Substitutions in a nanobody designed against RemB

The target is the extracellular matrix regulator RemB from Alicyclobacillus, or possibly one domain of it. The site spans a helical surface rich in glutamine and glutamate, a neighboring loop and adjoining strands.

Target sequence: MFIHIGGDTMVALDDIIGIFPIRVQQEPAVQKLLERLEREERTQTVDVGEVKSMVLTDRTAYFSPISSATLKRRASILETSERIEFR

Starting nanobody: QVQLVESGGGSVQAGGSLRLSCAASGQTSNLFNMGWFRQAPGKEREGVAALRVFDDETYYADSVKGRFTVSLDNAKNTVYLQMNSLKPEDTALYYCAAVQVFTIRPLKPEAYQYWGQGTQVTVSA

Here is the predicted structure of the unmutated complex.
């Protein structure tokens, strides 16, 4: 299952570590992580417009114009649909 | 979106001072850095000074350290560049810039999303 996070970018739900409001980048621990990821070229702004969220995966931190609340809702709906299909 | 409007440019003799202003409007609550860049004719745009919005940490190019000061008035969403001891080499079109995401390269133009139209600074010998 994949979730759209802005522009042409789709992320597999299984790869998502967390979905955060963009203000978390003010936290020192998050900045240490982002510093490491940026040095490794593993950060990406996925679309134009106001950045509202950060989607952290095992490979990349994505900066998305879609709010974290909206992305979390989309992810929850997809997980529910997966469970129903197995039944 | 964010709009940026610079002002305060002009002509001054070497050794003089100028203060640039950049007013930000629009979706400013998520701004992470604001900064000043400059471009002289025939040269590439270069970082001059930048400021991290939430805690006012500052960054300066070596060529301006001790002479230029960047500061922020949060109430007015306005960043300033105080330029002292100006030299003819400081002559350039000065741009305000802003970005909404973390960067380890606060003085690189490539890190910034939003740009003003620029204000001219001319320093005569």
């Amino acid at each position: 299952m994949f979730i759209h996070i802005g522009g042409d970018t789709m992320v597999a739900l299984d790869d998502i570590i967390g979905i955060f409001p963009i203000r978390v980048q003010q936290e020192p621990a998050v900045q240490k992580l982002l510093e490491r990821l940026e040095r490794e070229e593993r950060t990406q702004t996925v679309d134009v417009g106001e950045v509202k969220s950060m989607v952290l995966t095992d490979r990349t931190a994505y900066f998305s114009p879609i709010s974290s609340a909206t992305l979390k809702r989309r992810a929850s709906i997809l997980e529910t649909s997966e469970r129903i299909e197995f039944r | 979106q964010v709009q940026l409007v610079e002002s305060g440019g002009g002509s001054v003799q070497a050794g003089g001072s100028l203060r640039l202003s950049c007013a930000a409007s629009g979706q400013t609550s998520n701004l992470f850095n604001m900064g000043w860049f400059r471009q002289a004719p025939g040269k590439e745009r270069e970082g001059v000074a930048a400021l991290r919005v939430f805690d006012d940490e500052t960054y300066y190019a070596d060529s301006v350290k001790g002479r230029f000061t960047v500061s922020l008035d949060n109430a007015k969403n306005t960043v300033y560049l105080q330029m002292n001891s100006l030299k003819p080499e400081d002559t350039a079109l000065y741009y305000c810039a802003a970005v909404q995401v973390f960067t380890i390269r606060p003085l690189k133009p490539e890190a910034y999303q939003y740009w003003g139209q620029g204000t001219q600074v001319t320093v005569s010998a």

All structures and effects on binding are computed, not measured, and reflect how a predictive model judges the interface. Residues are numbered sequentially along each chain, not by an antibody scheme.

Initially, the binder's CDR3 runs from the target loop at Glu50 and Val51 to the helix bearing Glu35 and Glu38. CDR1 also meets that loop, and binder Phe32 and Phe54 rest against target Gln25 and Gln26, respectively. Every substitution is in the binder, and each variant is built on and compared with the best design so far, the incumbent.

1. F32S, F54T and Y114N together rank far worse than the starting design. The small polar replacements for the two phenylalanines give up nearly all packing on target Gln25 and Gln26. Binder Asn30 also loses its hydrogen bonds to the target loop, suggesting that the rings may help position CDR1.

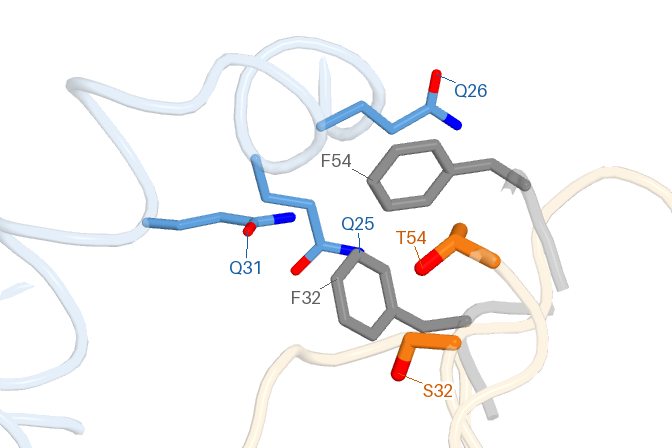
F32S and F54T near target Gln25, Gln26 and Gln31, with old side chains gray, new ones orange and target residues blue. Only one of the repeated predictions is pictured each time, with dashes for its possible hydrogen bonds; only those that persist from model to model count as bonds in the text.

2. Q100M with Y114V gives a predicted gain and becomes the incumbent. Methionine forfeits glutamine's hydrogen bond to the target Val51 backbone but extends its packing from target Glu50 and Val51 to Gly49. Val114 loses tyrosine's marginal contact with that loop. Nonpolar coverage may outweigh the lost bond, although either substitution could be responsible.

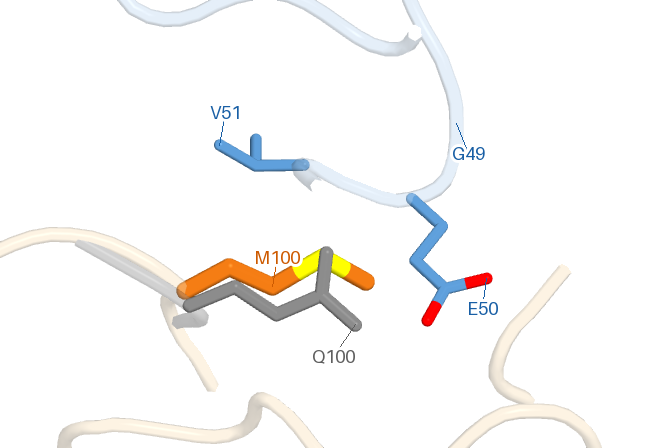
Q100M beside target Gly49, Glu50 and Val51.

3. V101L and F102S bring a large predicted loss, and the binder cannot be placed reliably. In the incumbent, Val101 contacts target Val51 and Phe63, while Phe102 lies against target Gln31, Leu34 and Glu35. Leucine may fit the first patch poorly, and serine would cover little of the second.

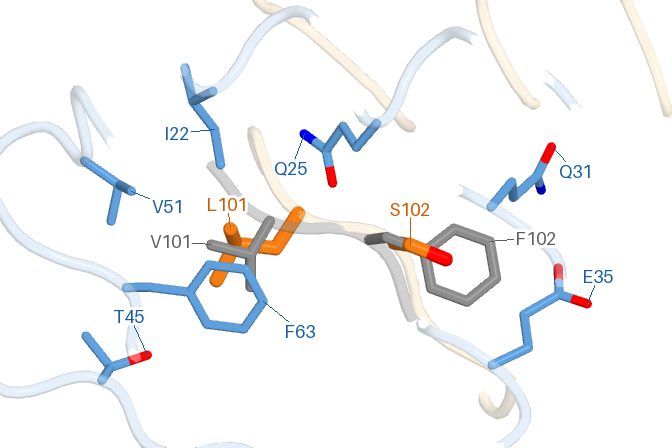
V101L and F102S among target Gln31, Glu35, Val51 and Phe63.

4. The R52L, F54P and R105K variant is expected to be a much weaker binder. Its placement is uncertain. Proline removes the ring resting on target Gln26 and could distort CDR2, while lysine keeps the charge, but perhaps not the geometry, of arginine's salt bridge to target Glu38.

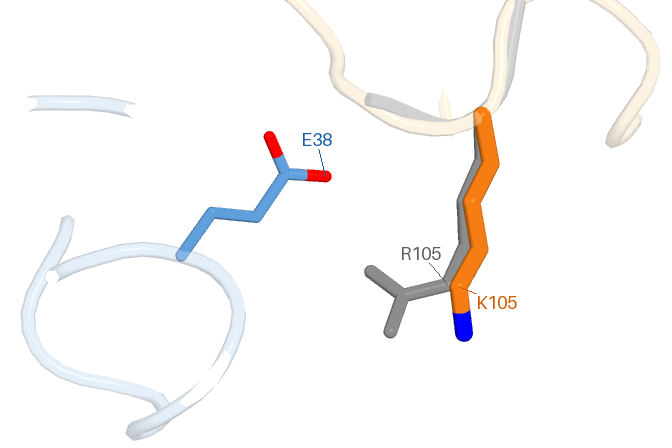
R105K near target Glu38, with the variant overlaid on the incumbent's pose.

5. V101S and T103Y are predicted to be very harmful, leaving no dependable model of the complex. Serine puts a hydroxyl where valine meets hydrophobic target Val51 and Phe63. Tyrosine may be too long to reproduce threonine's hydrogen bond to target Glu38.

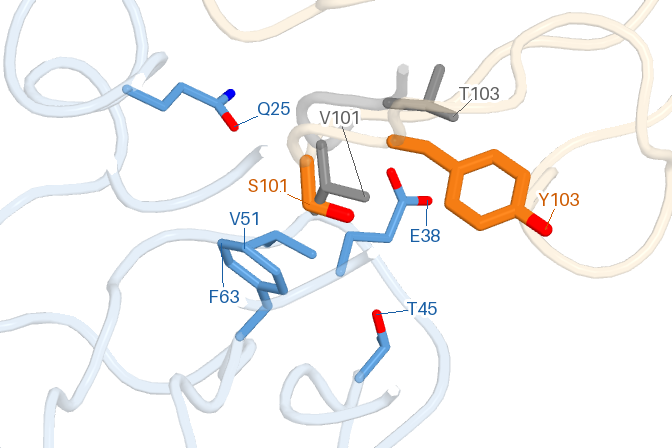
V101S and T103Y near target Glu38, Val51 and Phe63.

6. With F32I, M100Y and I104N, the design ranks far worse. Binder Ile32 and Tyr100 keep their predecessors' partners. Asn104 gains a hydrogen bond to the target Glu35 backbone but stops packing against target Glu38 and Arg39. Elsewhere, binder Val101 parts from target Val51 and binder Arg105 loses its salt bridge. New contacts with the target loop apparently do not compensate.

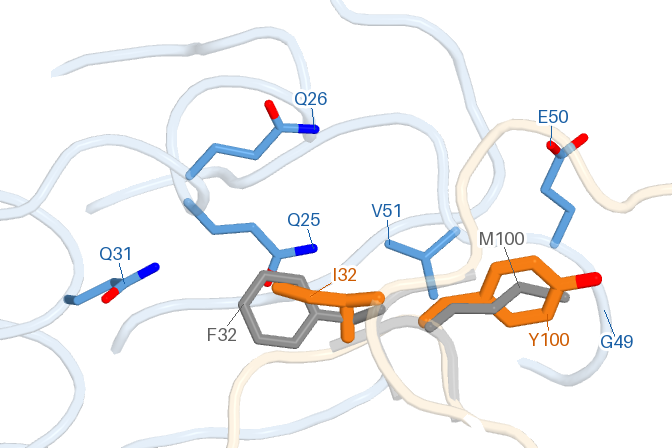
F32I and M100Y near target Gln25, Gly49, Glu50 and Val51.

7. A large predicted loss follows Q27H, V101A and F102V. No reliable pose emerges, but both CDR3 side chains shrink, which plausibly leaves target Val51, Phe63 and Leu34 less well covered.

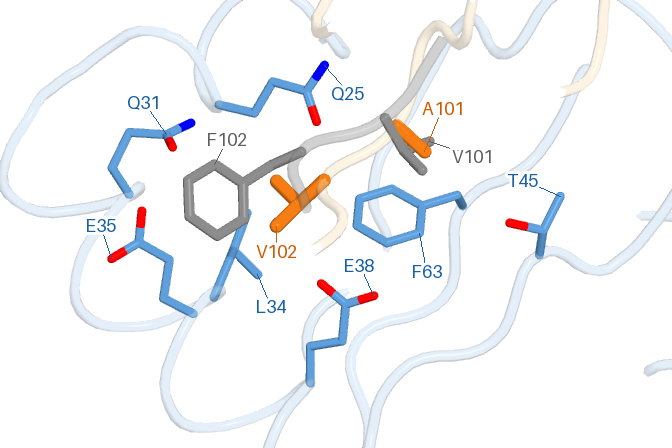
V101A and F102V near target Gln31, Leu34, Glu35 and Phe63.

8. F32Y with I104F ranks worse. Tyr32 adds hydrogen bonds to target Gln31 and the target Gln25 backbone, and Phe104 keeps isoleucine's contacts. Binder Ser29 gains a bond to target Glu50, while binder Arg105 loses its salt bridge. These mixed changes do not clearly explain the result.

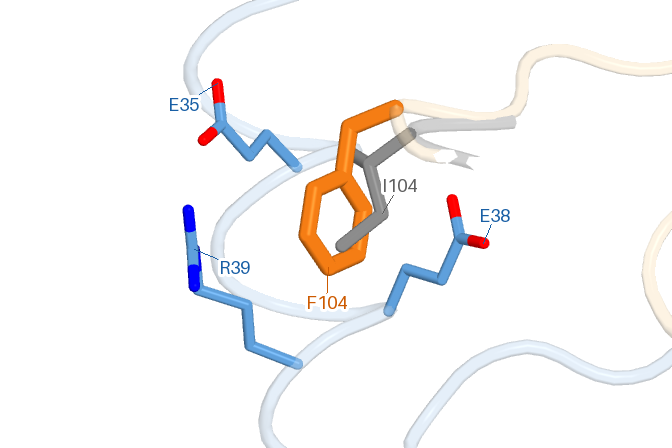
I104F beside target Glu35, Glu38 and Arg39.

9. N30Y, F32W and F102Y are expected to make a much weaker binder, whose orientation is unresolved. All three enlarge interface side chains and could cause crowding. Tyrosine also lacks the compact amide with which binder Asn30 bonds to target Glu50 and the target Val51 backbone.

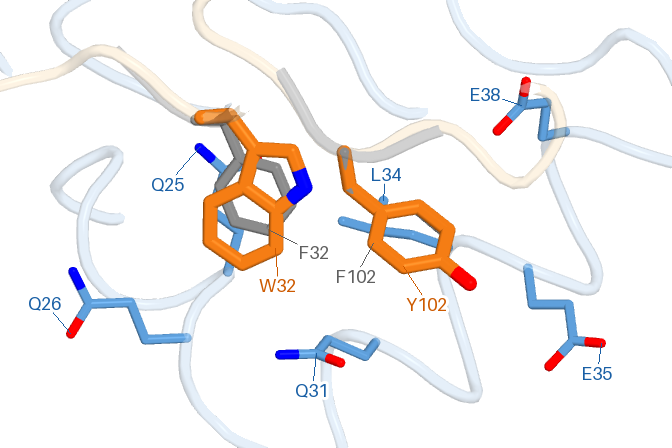
F32W and F102Y near target Gln25, Gln31, Leu34 and Glu35.

10. F32L, M100V and V101A rank far worse and yield no trustworthy pose. Each shortens a packing side chain, so contact with target Gln25, the target loop and target Phe63 may all thin at once.

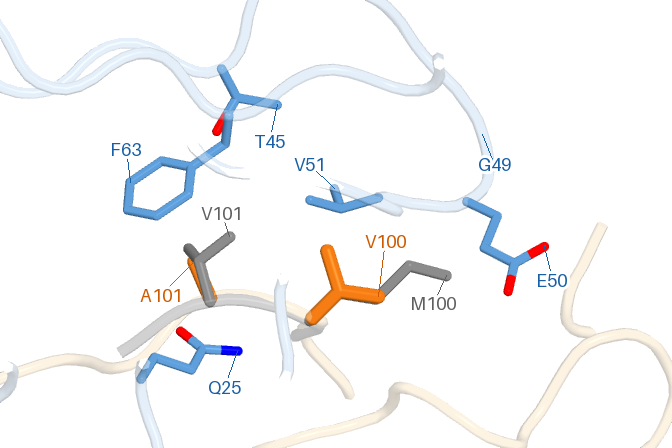
M100V and V101A overlaid on the incumbent's pose, near target Gly49, Glu50, Val51 and Phe63.

11. The pair F54Y and T103L is predicted to be very harmful. The new contacts are uncertain, but leucine has no hydroxyl to replace threonine's bond to target Glu38. Any effect of the tyrosine near target Gln26 cannot be separated from this.

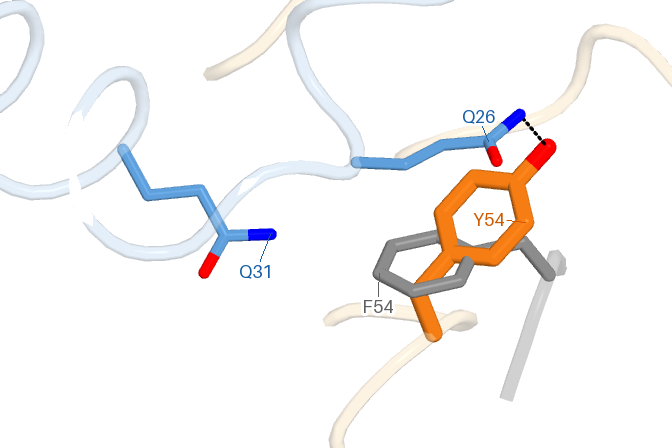
F54Y beside target Gln26 and Gln31.

12. Q27L and N30G produce a predicted loss. Leu27 still lies against target Glu50, whereas Gly30 gives up packing on target Ile22 and hydrogen bonds to target Glu50 and Val51. Removal of the asparagine is therefore the likelier cause.

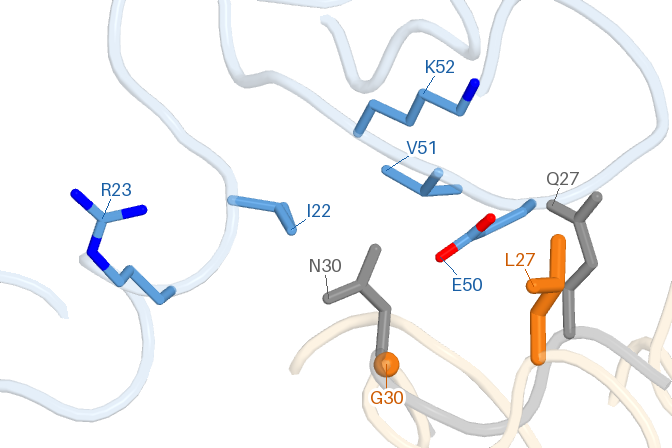
Q27L and N30G near target Ile22, Glu50 and Val51.

13. N30S combined with M100Q ranks worse. Ser30 only grazes target Glu50 and makes neither of asparagine's hydrogen bonds. Gln100 recovers its bond to the target Val51 backbone but lacks methionine's packing on target Gly49 and Val51. Both changes may loosen the hold on this loop.

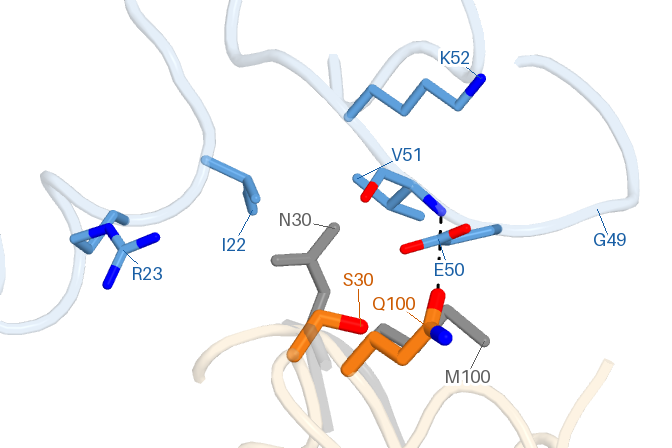
N30S and M100Q near target Ile22, Gly49, Glu50 and Val51.

14. For V101D, T103K and R105N, the predicted loss is large and the binder has no well-defined position. Aspartate would bring a charge against hydrophobic target Val51 and Phe63. Lysine could in principle pair with target Glu38, but the threonine and arginine that engage it are both gone.

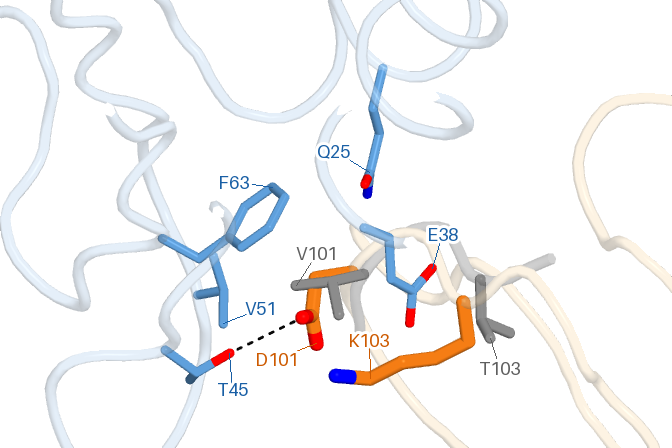
V101D and T103K near target Glu38, Val51 and Phe63.

15. F54Y and F102L are expected to give a much weaker binder, with no reliable placement. Leucine remains hydrophobic but may not match the broad ring lying across target Gln31, Leu34 and Glu35. F54Y, shared with variant 11, could also contribute.

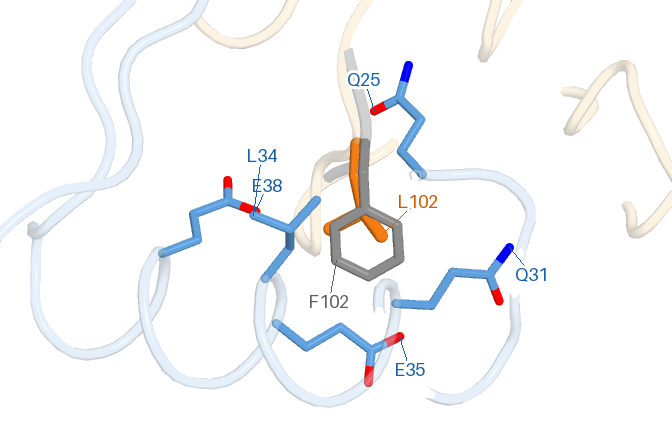
F102L beside target Gln31, Leu34 and Glu35.

16. M100Y, T103S and I104A are predicted to be helpful, and all three pass into the new incumbent. Tyr100 keeps methionine's loop contacts, and Ser103 preserves the hydrogen bond to target Glu38. Ala104 packs only on target Glu35 but retains its backbone bond to target Glu38. Although binder Arg105 loses its salt bridge, binder Gln1 reaches target Gly49, and binder Ser29 and the Asn30 backbone bond to target Glu50. Closer engagement of the loop may explain the gain. Tyr100 also occurs in variant 6, so the accompanying substitutions evidently matter.

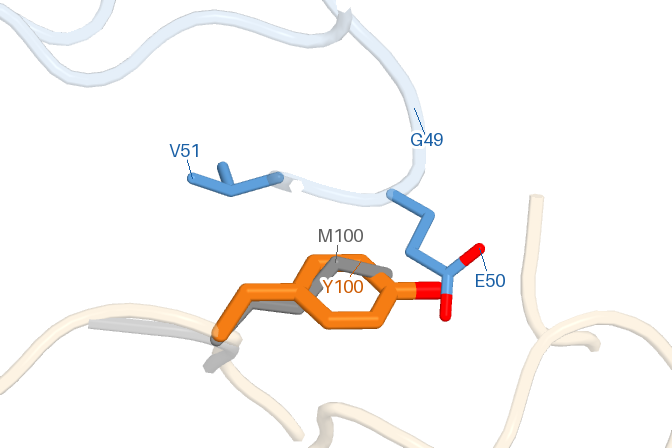
M100Y beside target Gly49, Glu50 and Val51.

17. N30Y, F54H and F102Y rank worse than the new incumbent. Binder His54 and Tyr102 preserve the phenylalanines' contacts. Tyr30 rests on target Ile22, Arg23 and Glu50 but makes none of asparagine's hydrogen bonds, and binder Ser29 loses its bond too. The broken polar network is the most plausible cause.

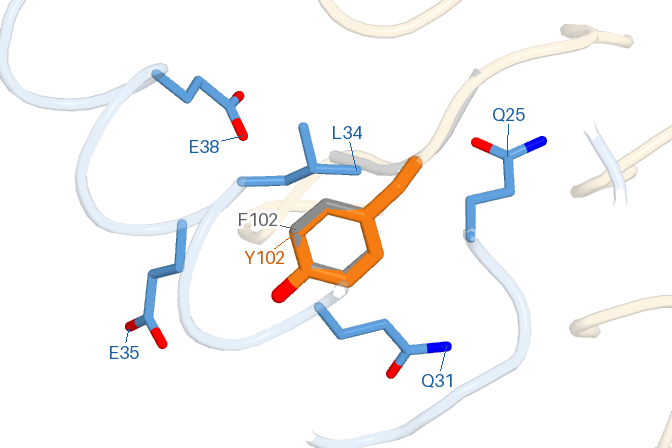
F102Y near target Gln25, Gln31, Leu34 and Glu35.

18. N30T with F54T is predicted to be harmful. Thr30 keeps one hydrogen bond to target Glu50 but no longer reaches target Ile22 or Val51, and binder Ser29 again loses its bond. Thr54 scarcely meets target Gln26. Threonine seems too short at both positions.

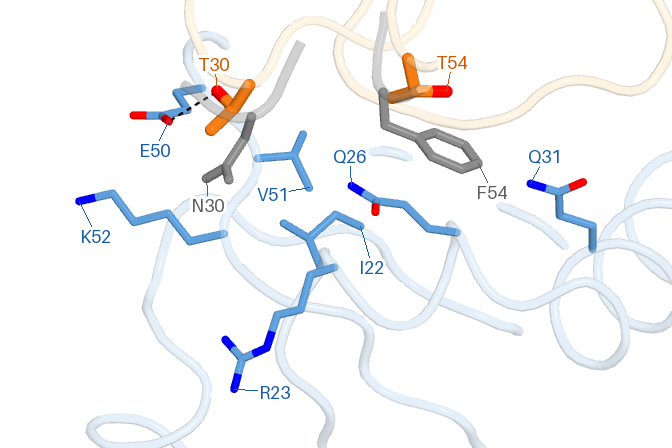
N30T and F54T near target Ile22, Gln26, Glu50 and Val51.

19. S29A, F54L and Y100V rank far worse, leaving the pose in doubt. Alanine removes the hydroxyl bonded to target Glu50, leucine replaces the ring on target Gln26, and valine probably cannot span the target loop as tyrosine does.

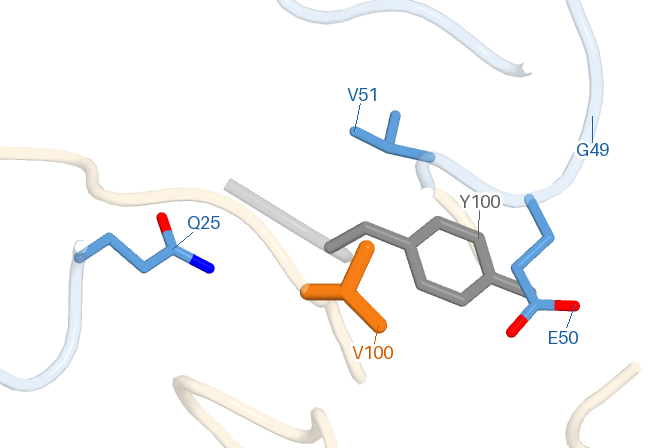
Y100V near target Gln25, Gly49, Glu50 and Val51.

The best design is variant 16, which carries Q100Y, T103S, I104A and Y114V relative to the start. It ranks far better than the starting nanobody, and its interface is predicted with confidence.

Final nanobody: QVQLVESGGGSVQAGGSLRLSCAASGQTSNLFNMGWFRQAPGKEREGVAALRVFDDETYYADSVKGRFTVSLDNAKNTVYLQMNSLKPEDTALYYCAAVYVFSARPLKPEAYQVWGQGTQVTVSA

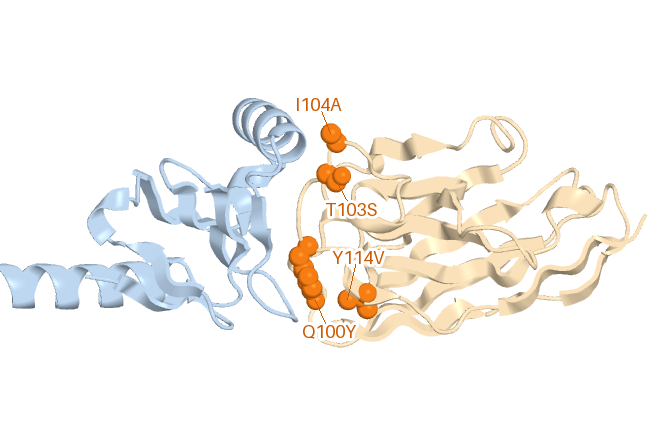
The final complex, with the target pale blue, the binder pale orange and side chains that differ from the start as orange spheres.

Because no substitution is tested alone, the preferences of RemB are inferred from combinations. The predictions favor a hydrophobic center in CDR3, with binder Val101 on target Val51 and Phe63 and binder Phe102 on the helix around target Leu34. Binder position 100 suits methionine or tyrosine, long enough to cover the target loop. Target Glu38 is best met by a small hydroxyl side chain at binder position 103 and the backbone of position 104, where alanine suffices. The salt bridge from binder Arg105 appears dispensable.

Outside CDR3, the predictions favor binder Asn30 for its hydrogen bonds to target Glu50 and Val51, and phenylalanines at binder positions 32 and 54 against target Gln25 and Gln26. They disfavor replacing these three residues, altering binder Val101 or shrinking binder Phe102. They also argue against valine at binder position 100 and bulky side chains at 103.